Researcher: The target is a glutaredoxin-like domain (DUF836) from Corynebacterium kutscheri.

Its sequence is: MQHIVELMVRETCGSCKRIAEQIRPVIKQYNAIFIIRDVDLDPALSSEFGDRVPVIVVDGEEFACWEVDNNELAQALL

The starting nanobody is: QVQLQESGGGLVQAGGSLRLSCAASGTGLRIEEMGWYRQAPGKEREFVAAIESGGITTYADSVKGRFTISRDNAKNTVYLQMNSLKPEDTAVYYCAVIASPGGSPVLRSYWGQGTQVTVSS

Structure prediction before any mutation:
Amino acid sequence: MQHIVELMVRETCGSCKRIAEQIRPVIKQYNAIFIIRDVDLDPALSSEFGDRVPVIVVDGEEFACWEVDNNELAQALL
Amino acid sequence: QVQLQESGGGLVQAGGSLRLSCAASGTGLRIEEMGWYRQAPGKEREFVAAIESGGITTYADSVKGRFTISRDNAKNTVYLQMNSLKPEDTAVYYCAVIASPGGSPVLRSYWGQGTQVTVSS
């Protein structure tokens, strides 16, 4: 089963690059799809996530925001 | 702003080889990762291979040993050398790029239109 990890970001997000770099090794270890989405390109994403970026979404369900535990993410990608 | 141009797909006999290319262009583009995904009819898109700006490569288990990813930094182009092709490798192959355009510090994902690879038995 291949998982999809989406990271919601925006231009003004100071920590979004750090979080992307933090989770990327786990995503690659489990051969998941990694998609980084700019919420300001989609009004629905901006409305749902814009005030809380970075937001990590796994298989269409919100997993974490602002910070993430790589061990917990790895468990979700099994 | 960011454009991806894929090429190199086609029809090949099982055991044969193909080389895919994807060139990325855009003003002020900083590329962190280039890679390939694939989607067979009726199936979900799956990861194939990726190469980071520092040269580290990652492969899906199903292609390891048969496919080789490489990049030409001067041309912002990623290549996928596909050897020992099998009918199960038949899919649309999508170039995927994680980059920040125009001097932005924020990374975003970009996708190509896809190129068909068909492996006949």

Where is the site?

Modeller: It spans a target helix carrying Lys17, Arg24 and Lys28, a strand running from Ile33 to Asp38, and nearby loops. Numbering is sequential along each chain, without an antibody scheme. All structures and binding effects here are computed rather than measured, and may be mistaken.

Researcher: In the binder, Gly28 has no steady contact, while Ile98 rests against target Phe34 and Ile36. Does mutating glycine 28 to phenylalanine and isoleucine 98 to aspartate improve, impair or maintain binding?

Modeller: Predicted binding improves greatly, making this variant the current lead. Asp98 keeps the Ile36 contact and forms a salt bridge with target Arg24, while Phe28 finds no partner. Binder Glu32, Arg45 and Glu46 also gain contacts. Charge pairing plausibly helps, though neither mutation is tested alone.

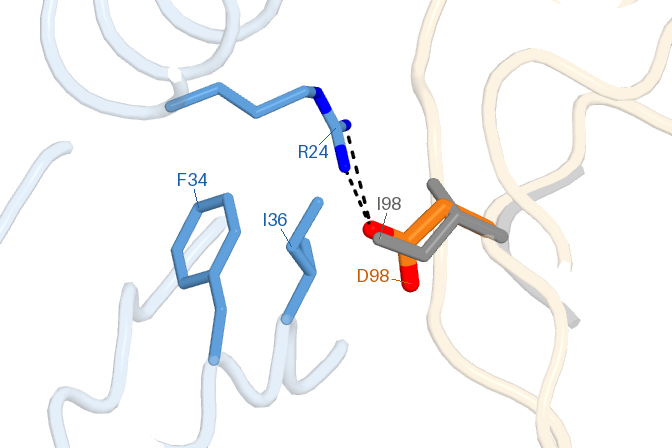
Isoleucine 98 (gray) to aspartate (orange), with target Arg24, Phe34 and Ile36 in blue. Dashes in these pictures mark polar contacts in a single prediction; the discussion ignores those that don't recur across predictions.

Researcher: Glu52 touches target Arg24, Pro105 grazes Glu11 and Lys17, and Ser109 lies against Ile35 and hydrogen-bonds to Ile36's backbone. Is binding tighter or looser with glutamate 52 to glutamine, proline 105 to asparagine and serine 109 to asparagine?

Modeller: Much looser in the prediction, with no reliable bound arrangement. Asparagine may fit poorly against the target strand, but any of these mutations could contribute.

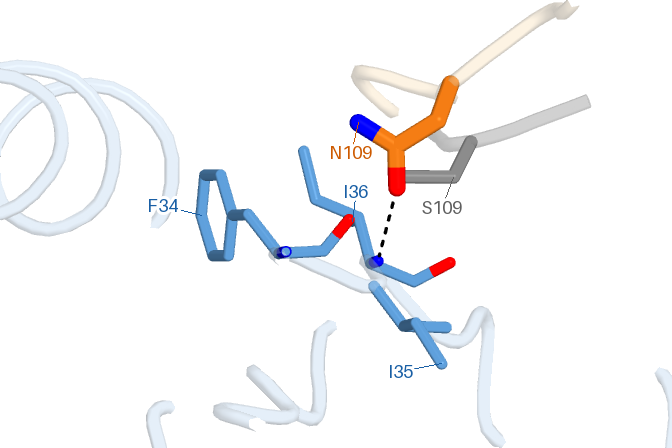
Serine 109 to asparagine, with target Phe34, Ile35 and Ile36.

Researcher: Ala50 meets target Lys28, Tyr59 brushes Asn31, and Leu107 leans on Lys17. Is binding lost with alanine 50 to lysine, tyrosine 59 to methionine and leucine 107 to asparagine?

Modeller: Yes, predicted binding declines sharply, and the binder's placement is uncertain. Repulsion from target Lys28 and lost nonpolar packing are both possible causes.

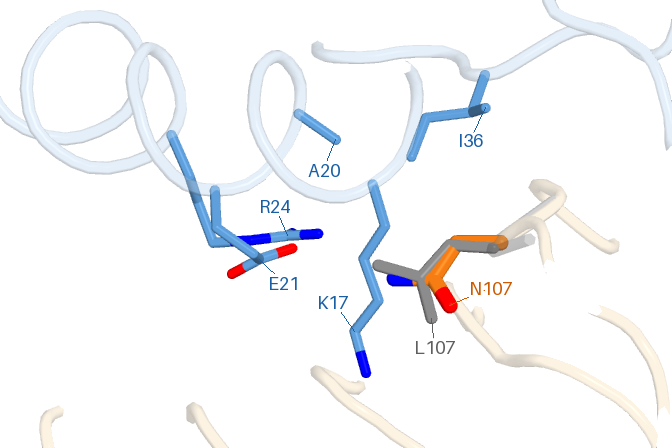
Leucine 107 to asparagine, overlaid on the lead's pose, with target Lys17, Ala20 and Ile36.

Researcher: Ile56 has no steady target contact. How does isoleucine 56 to threonine affect binding?

Modeller: It is predicted to improve, so the mutation joins the current lead. Thr56 makes no steady contact either, leaving the gain unexplained.

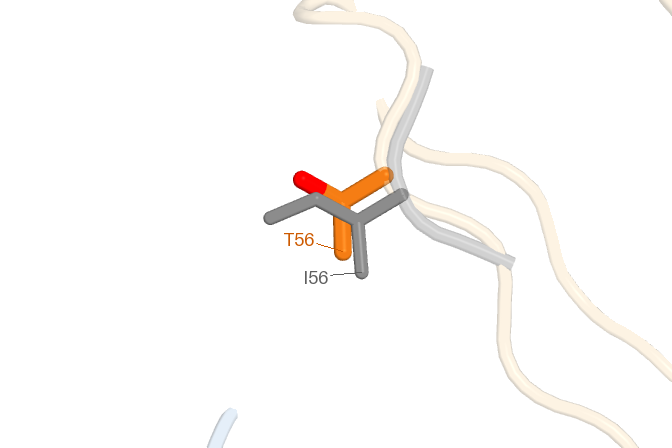
Isoleucine 56 to threonine, with no target residue close enough to draw.

Researcher: Gly103 also lacks a steady partner. Does glycine 103 to serine give a tighter or looser binder?

Modeller: A far looser one, as modelled. Ser103 gains no contact, and binder Leu107 loses its packing against target Lys17. The effect may be indirect, through the shape of this lead's CDR3 loop.

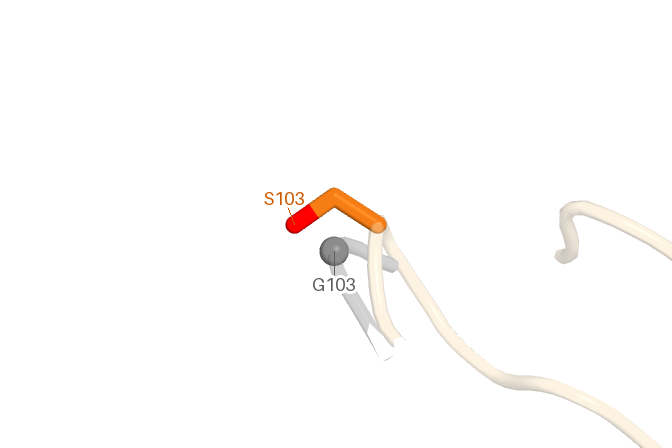
Glycine 103 to serine, with no target residue nearby.

Researcher: With Glu52 against target Arg24 and Gly103 unengaged, is binding lost on mutating glutamate 52 to tyrosine and glycine 103 to isoleucine?

Modeller: Yes, computed binding drops steeply, and no dependable pose emerges. Losing an acid near Arg24 or restricting the loop could be responsible.

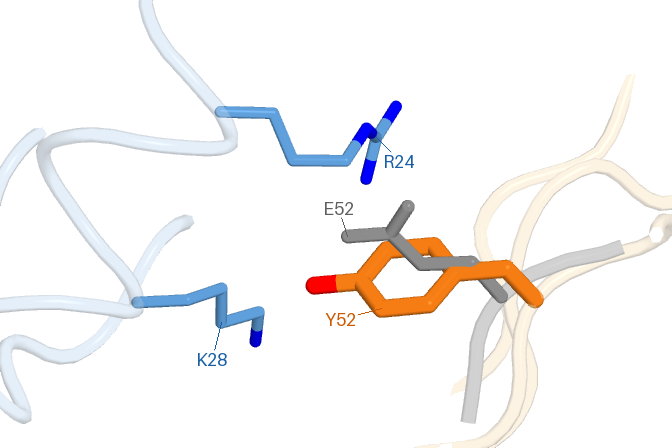
Glutamate 52 to tyrosine, with target Arg24 and Lys28.

Researcher: Arg108 forms salt bridges with target Glu11 and Asp38. What is your estimate for arginine 108 to glycine?

Modeller: It is expected to impair binding severely, leaving no convincing complex. Glycine removes the charge pairing and loosens the backbone, so this lone mutation suggests that arginine is an anchor.

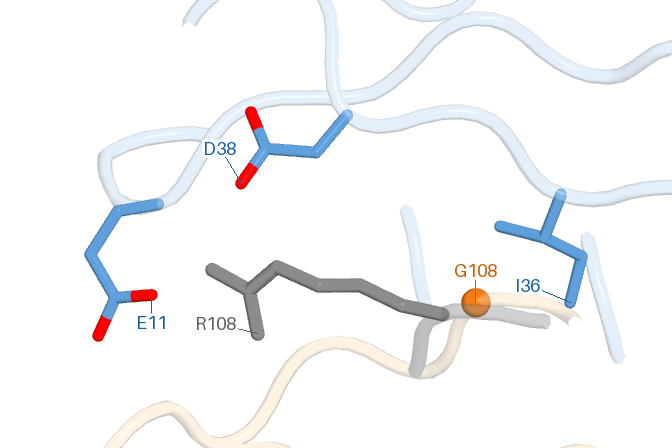
Arginine 108 to glycine, overlaid on the lead's pose, with target Glu11, Ile36 and Asp38.

Researcher: Asp98 pairs with target Arg24, Leu107 touches Lys17, and Arg108 pairs with Glu11 and Asp38. Do aspartate 98 to tyrosine, leucine 107 to arginine and arginine 108 to tyrosine tighten or loosen binding?

Modeller: They loosen predicted binding greatly, and the new contacts cannot be trusted. Removing complementary charges while adding a positive one near Lys17 probably hurts.

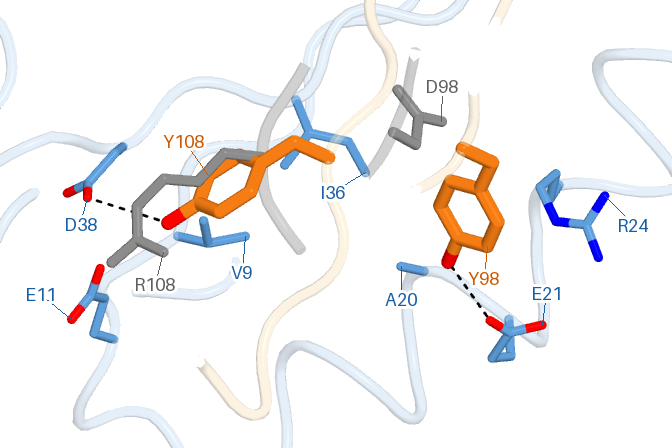
Aspartate 98 to tyrosine and arginine 108 to tyrosine, with target Glu11, Arg24 and Asp38.

Researcher: Arg30 sits near the like charge of target Lys17, while Pro101 and Gly103 have no steady contacts. Is binding lost with arginine 30 to serine, proline 101 to leucine and glycine 103 to serine?

Modeller: No, predicted binding is stronger, and all three enter the current lead. Ser30 grazes Lys17, while Leu101 and Ser103 remain unengaged. Binder Ala50 gains packing against target Lys28, and binder Ser104 trades its hydrogen bond to Glu11 for packing. Relieved repulsion may help. Ser103 is unfavorable alone, so its companions apparently offset or remove that cost.

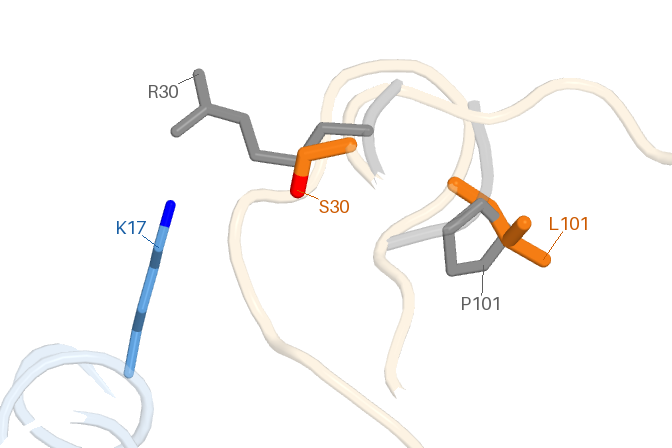
Arginine 30 to serine and proline 101 to leucine, with target Lys17.

Researcher: Glu33 forms salt bridges with target Arg24 and Lys28, and Arg108 with Asp38. What do glutamate 33 to lysine and arginine 108 to serine do?

Modeller: They strongly impair modelled binding, with no settled pose. Lysine would face positive charges, and serine cannot replace the salt bridge, so both may contribute.

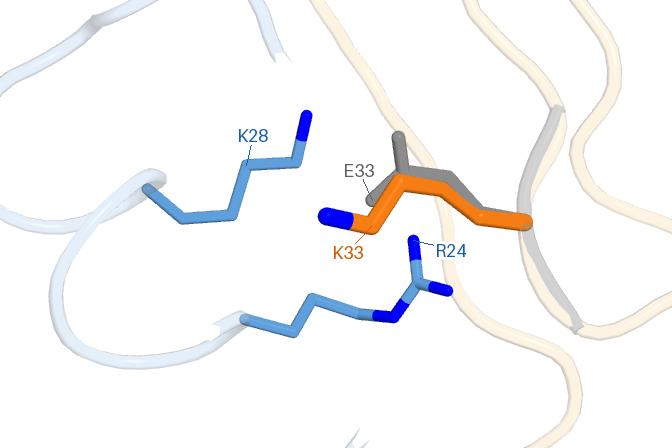
Glutamate 33 to lysine, overlaid on the lead's pose, with target Arg24 and Lys28.

Researcher: Leu107 now nestles against target Lys17 and Ile36, and Arg108 pairs with Asp38. Is the variant with leucine 107 to isoleucine and arginine 108 to glycine tighter or looser?

Modeller: Far looser, by prediction, and its placement is unclear. Losing the arginine could suffice, as before, so this says little about isoleucine.

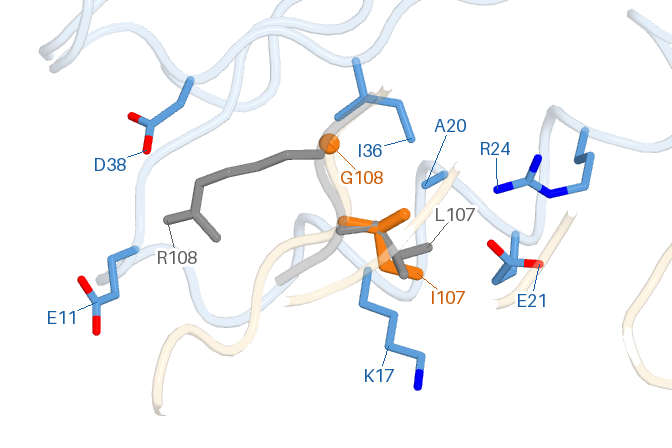
Leucine 107 to isoleucine and arginine 108 to glycine, overlaid on the lead's pose, with target Lys17, Ile36 and Asp38.

Researcher: Ser104 touches target Glu11, and Leu107 touches Lys17 and Ile36. Is binding lost with serine 104 to arginine and leucine 107 to glycine?

Modeller: Yes, expected binding falls heavily, without a credible pose. Any attraction between arginine and Glu11 may be outweighed by crowding or the loss of leucine's packing.

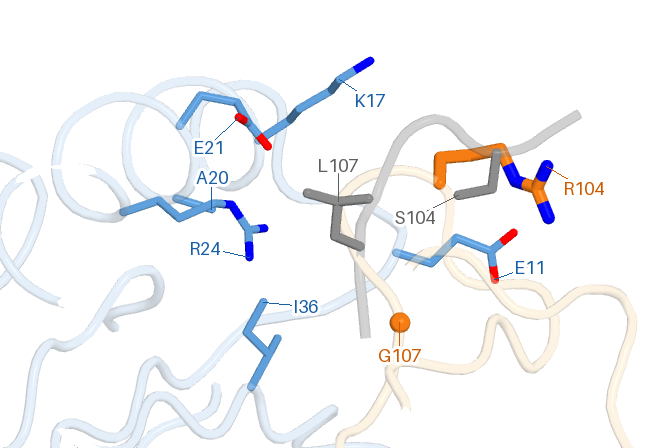
Leucine 107 to glycine and serine 104 to arginine, with target Glu11, Lys17 and Ile36.

Researcher: Val106 sits against target Val9 and Glu11. Does valine 106 to alanine improve, impair or maintain binding?

Modeller: It impairs predicted binding. Ala106 reaches Glu11 but no longer Val9, and binder Ser104 loses its Glu11 contact. Alanine is probably too small for the space.

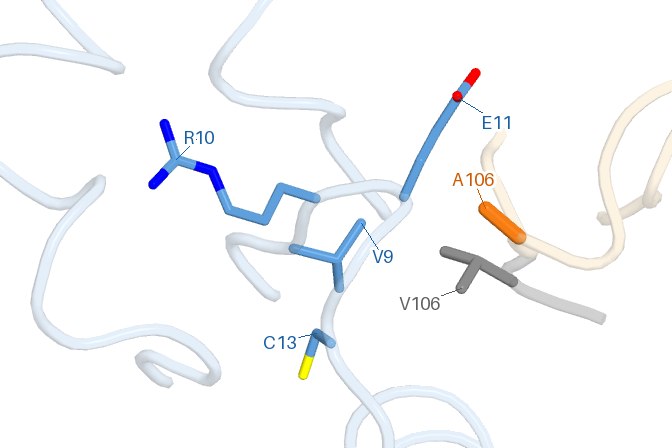
Valine 106 to alanine, with target Val9, Arg10 and Glu11.

Researcher: Ser30 and Pro105 skim target Lys17, while Val106 meets Val9 and Glu11. Is binding tighter or looser with serine 30 to glycine, proline 105 to leucine and valine 106 to leucine?

Modeller: Much looser, as computed. Gly30 has no steady contact, Leu105 still skims Lys17, and Leu106 meets target Arg10 and Glu11 but loses Val9. Binder Glu52 and Ser104 also lose packing. Position 106 may need valine's size, although the other mutations cloud that inference.

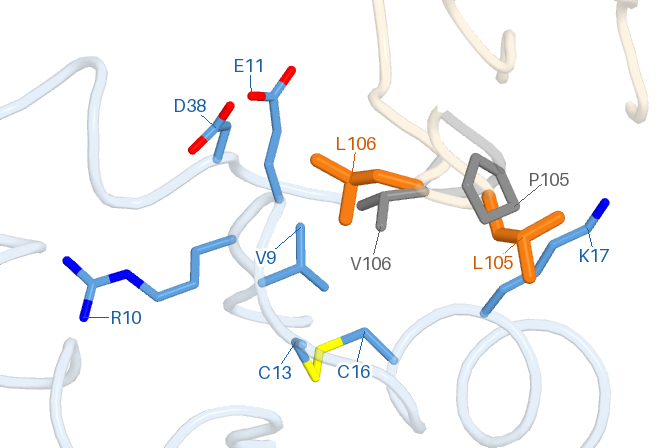
Valine 106 to leucine and proline 105 to leucine, with target Val9, Arg10, Glu11 and Lys17.

Researcher: Ser30 lies near target Lys17, and Ser104 against Glu11. Is binding lost with serine 30 to lysine and serine 104 to threonine?

Modeller: Yes, a large decline is predicted, with the pose unresolved. Lysine may restore repulsion with Lys17, and threonine's branch may crowd the loop.

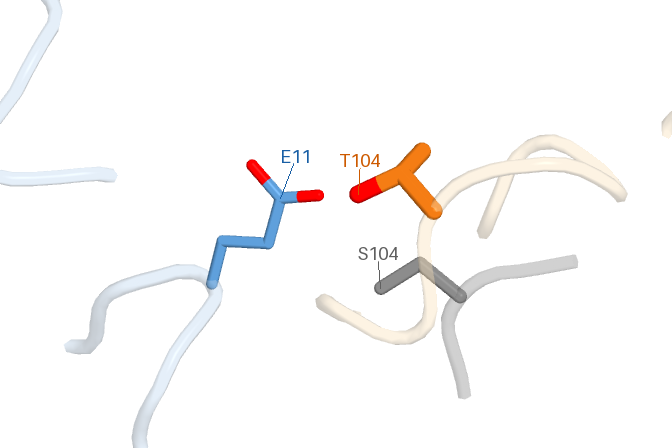
Serine 104 to threonine, with target Glu11.

Researcher: Leu107 contacts target Lys17 and Ile36, Arg108 pairs with Asp38, and Ser109 hydrogen-bonds to Ile36. How do leucine 107 to threonine, arginine 108 to valine and serine 109 to leucine fare?

Modeller: They greatly impair predicted binding, and no trustworthy interface remains. Together they probably disrupt packing, charge pairing and hydrogen bonding along the target strand.

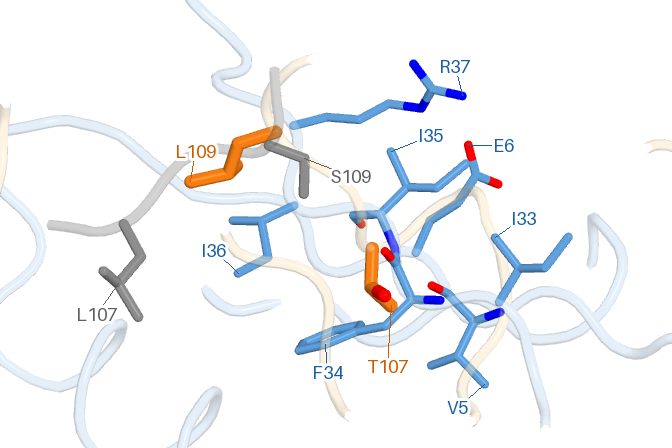
Serine 109 to leucine and leucine 107 to threonine, overlaid on the lead's pose, with target Phe34, Ile35 and Ile36.

Researcher: Glu33 pairs with target Arg24 and Lys28, and Ser109 lies along Ile35 and Ile36. Do glutamate 33 to aspartate and serine 109 to arginine tighten or loosen binding?

Modeller: Modelled binding is far looser, with no reliable placement. The shorter acid may not reach its partners, and arginine may be too bulky beside the strand.

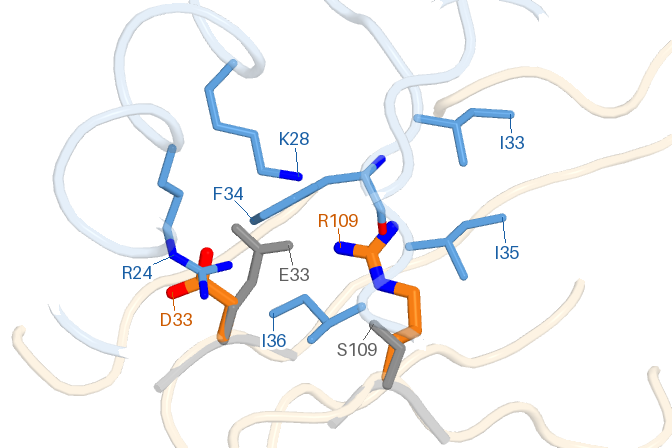
Serine 109 to arginine and glutamate 33 to aspartate, overlaid on the lead's pose, with target Arg24, Lys28, Ile35 and Ile36.

Researcher: Which design comes out best?

Modeller: The one combining glycine 28 to phenylalanine, arginine 30 to serine, isoleucine 56 to threonine, isoleucine 98 to aspartate, proline 101 to leucine and glycine 103 to serine. It is predicted to bind far better than the start, with a confidently modelled interface.

Its sequence is: QVQLQESGGGLVQAGGSLRLSCAASGTFLSIEEMGWYRQAPGKEREFVAAIESGGTTTYADSVKGRFTISRDNAKNTVYLQMNSLKPEDTAVYYCAVDASLGSSPVLRSYWGQGTQVTVSS

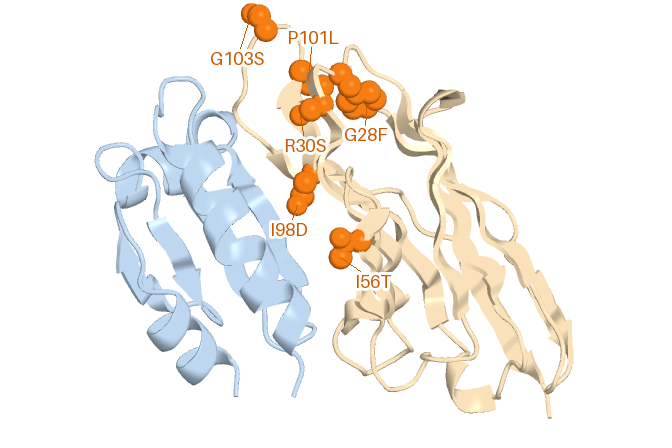
The final complex, with the target pale blue, the binder pale orange and mutated side chains as orange spheres.

Researcher: What does this target want from a binder?

Modeller: The predictions favor acidic side chains facing its basic helix: binder Glu33 and Asp98 at target Arg24, Glu33 also at Lys28, and Glu32 at Lys17. In CDR3, they favor medium-sized Val106 against target Val9, nonpolar Leu107 against Lys17 and Ile36, positive Arg108 at Asp38, and small, polar Ser109 bonding to Ile36's backbone. Of those four, only Val106 and Arg108 are tested individually. Binder Tyr37 and Trp111, never varied, cover target Ile33 and Ile35.

The predictions argue against positive charges facing the helix, removing Arg108, shrinking Val106 and, less certainly, enlarging Ser109. Even loop positions without target contacts call for care, since they too can shift predicted binding.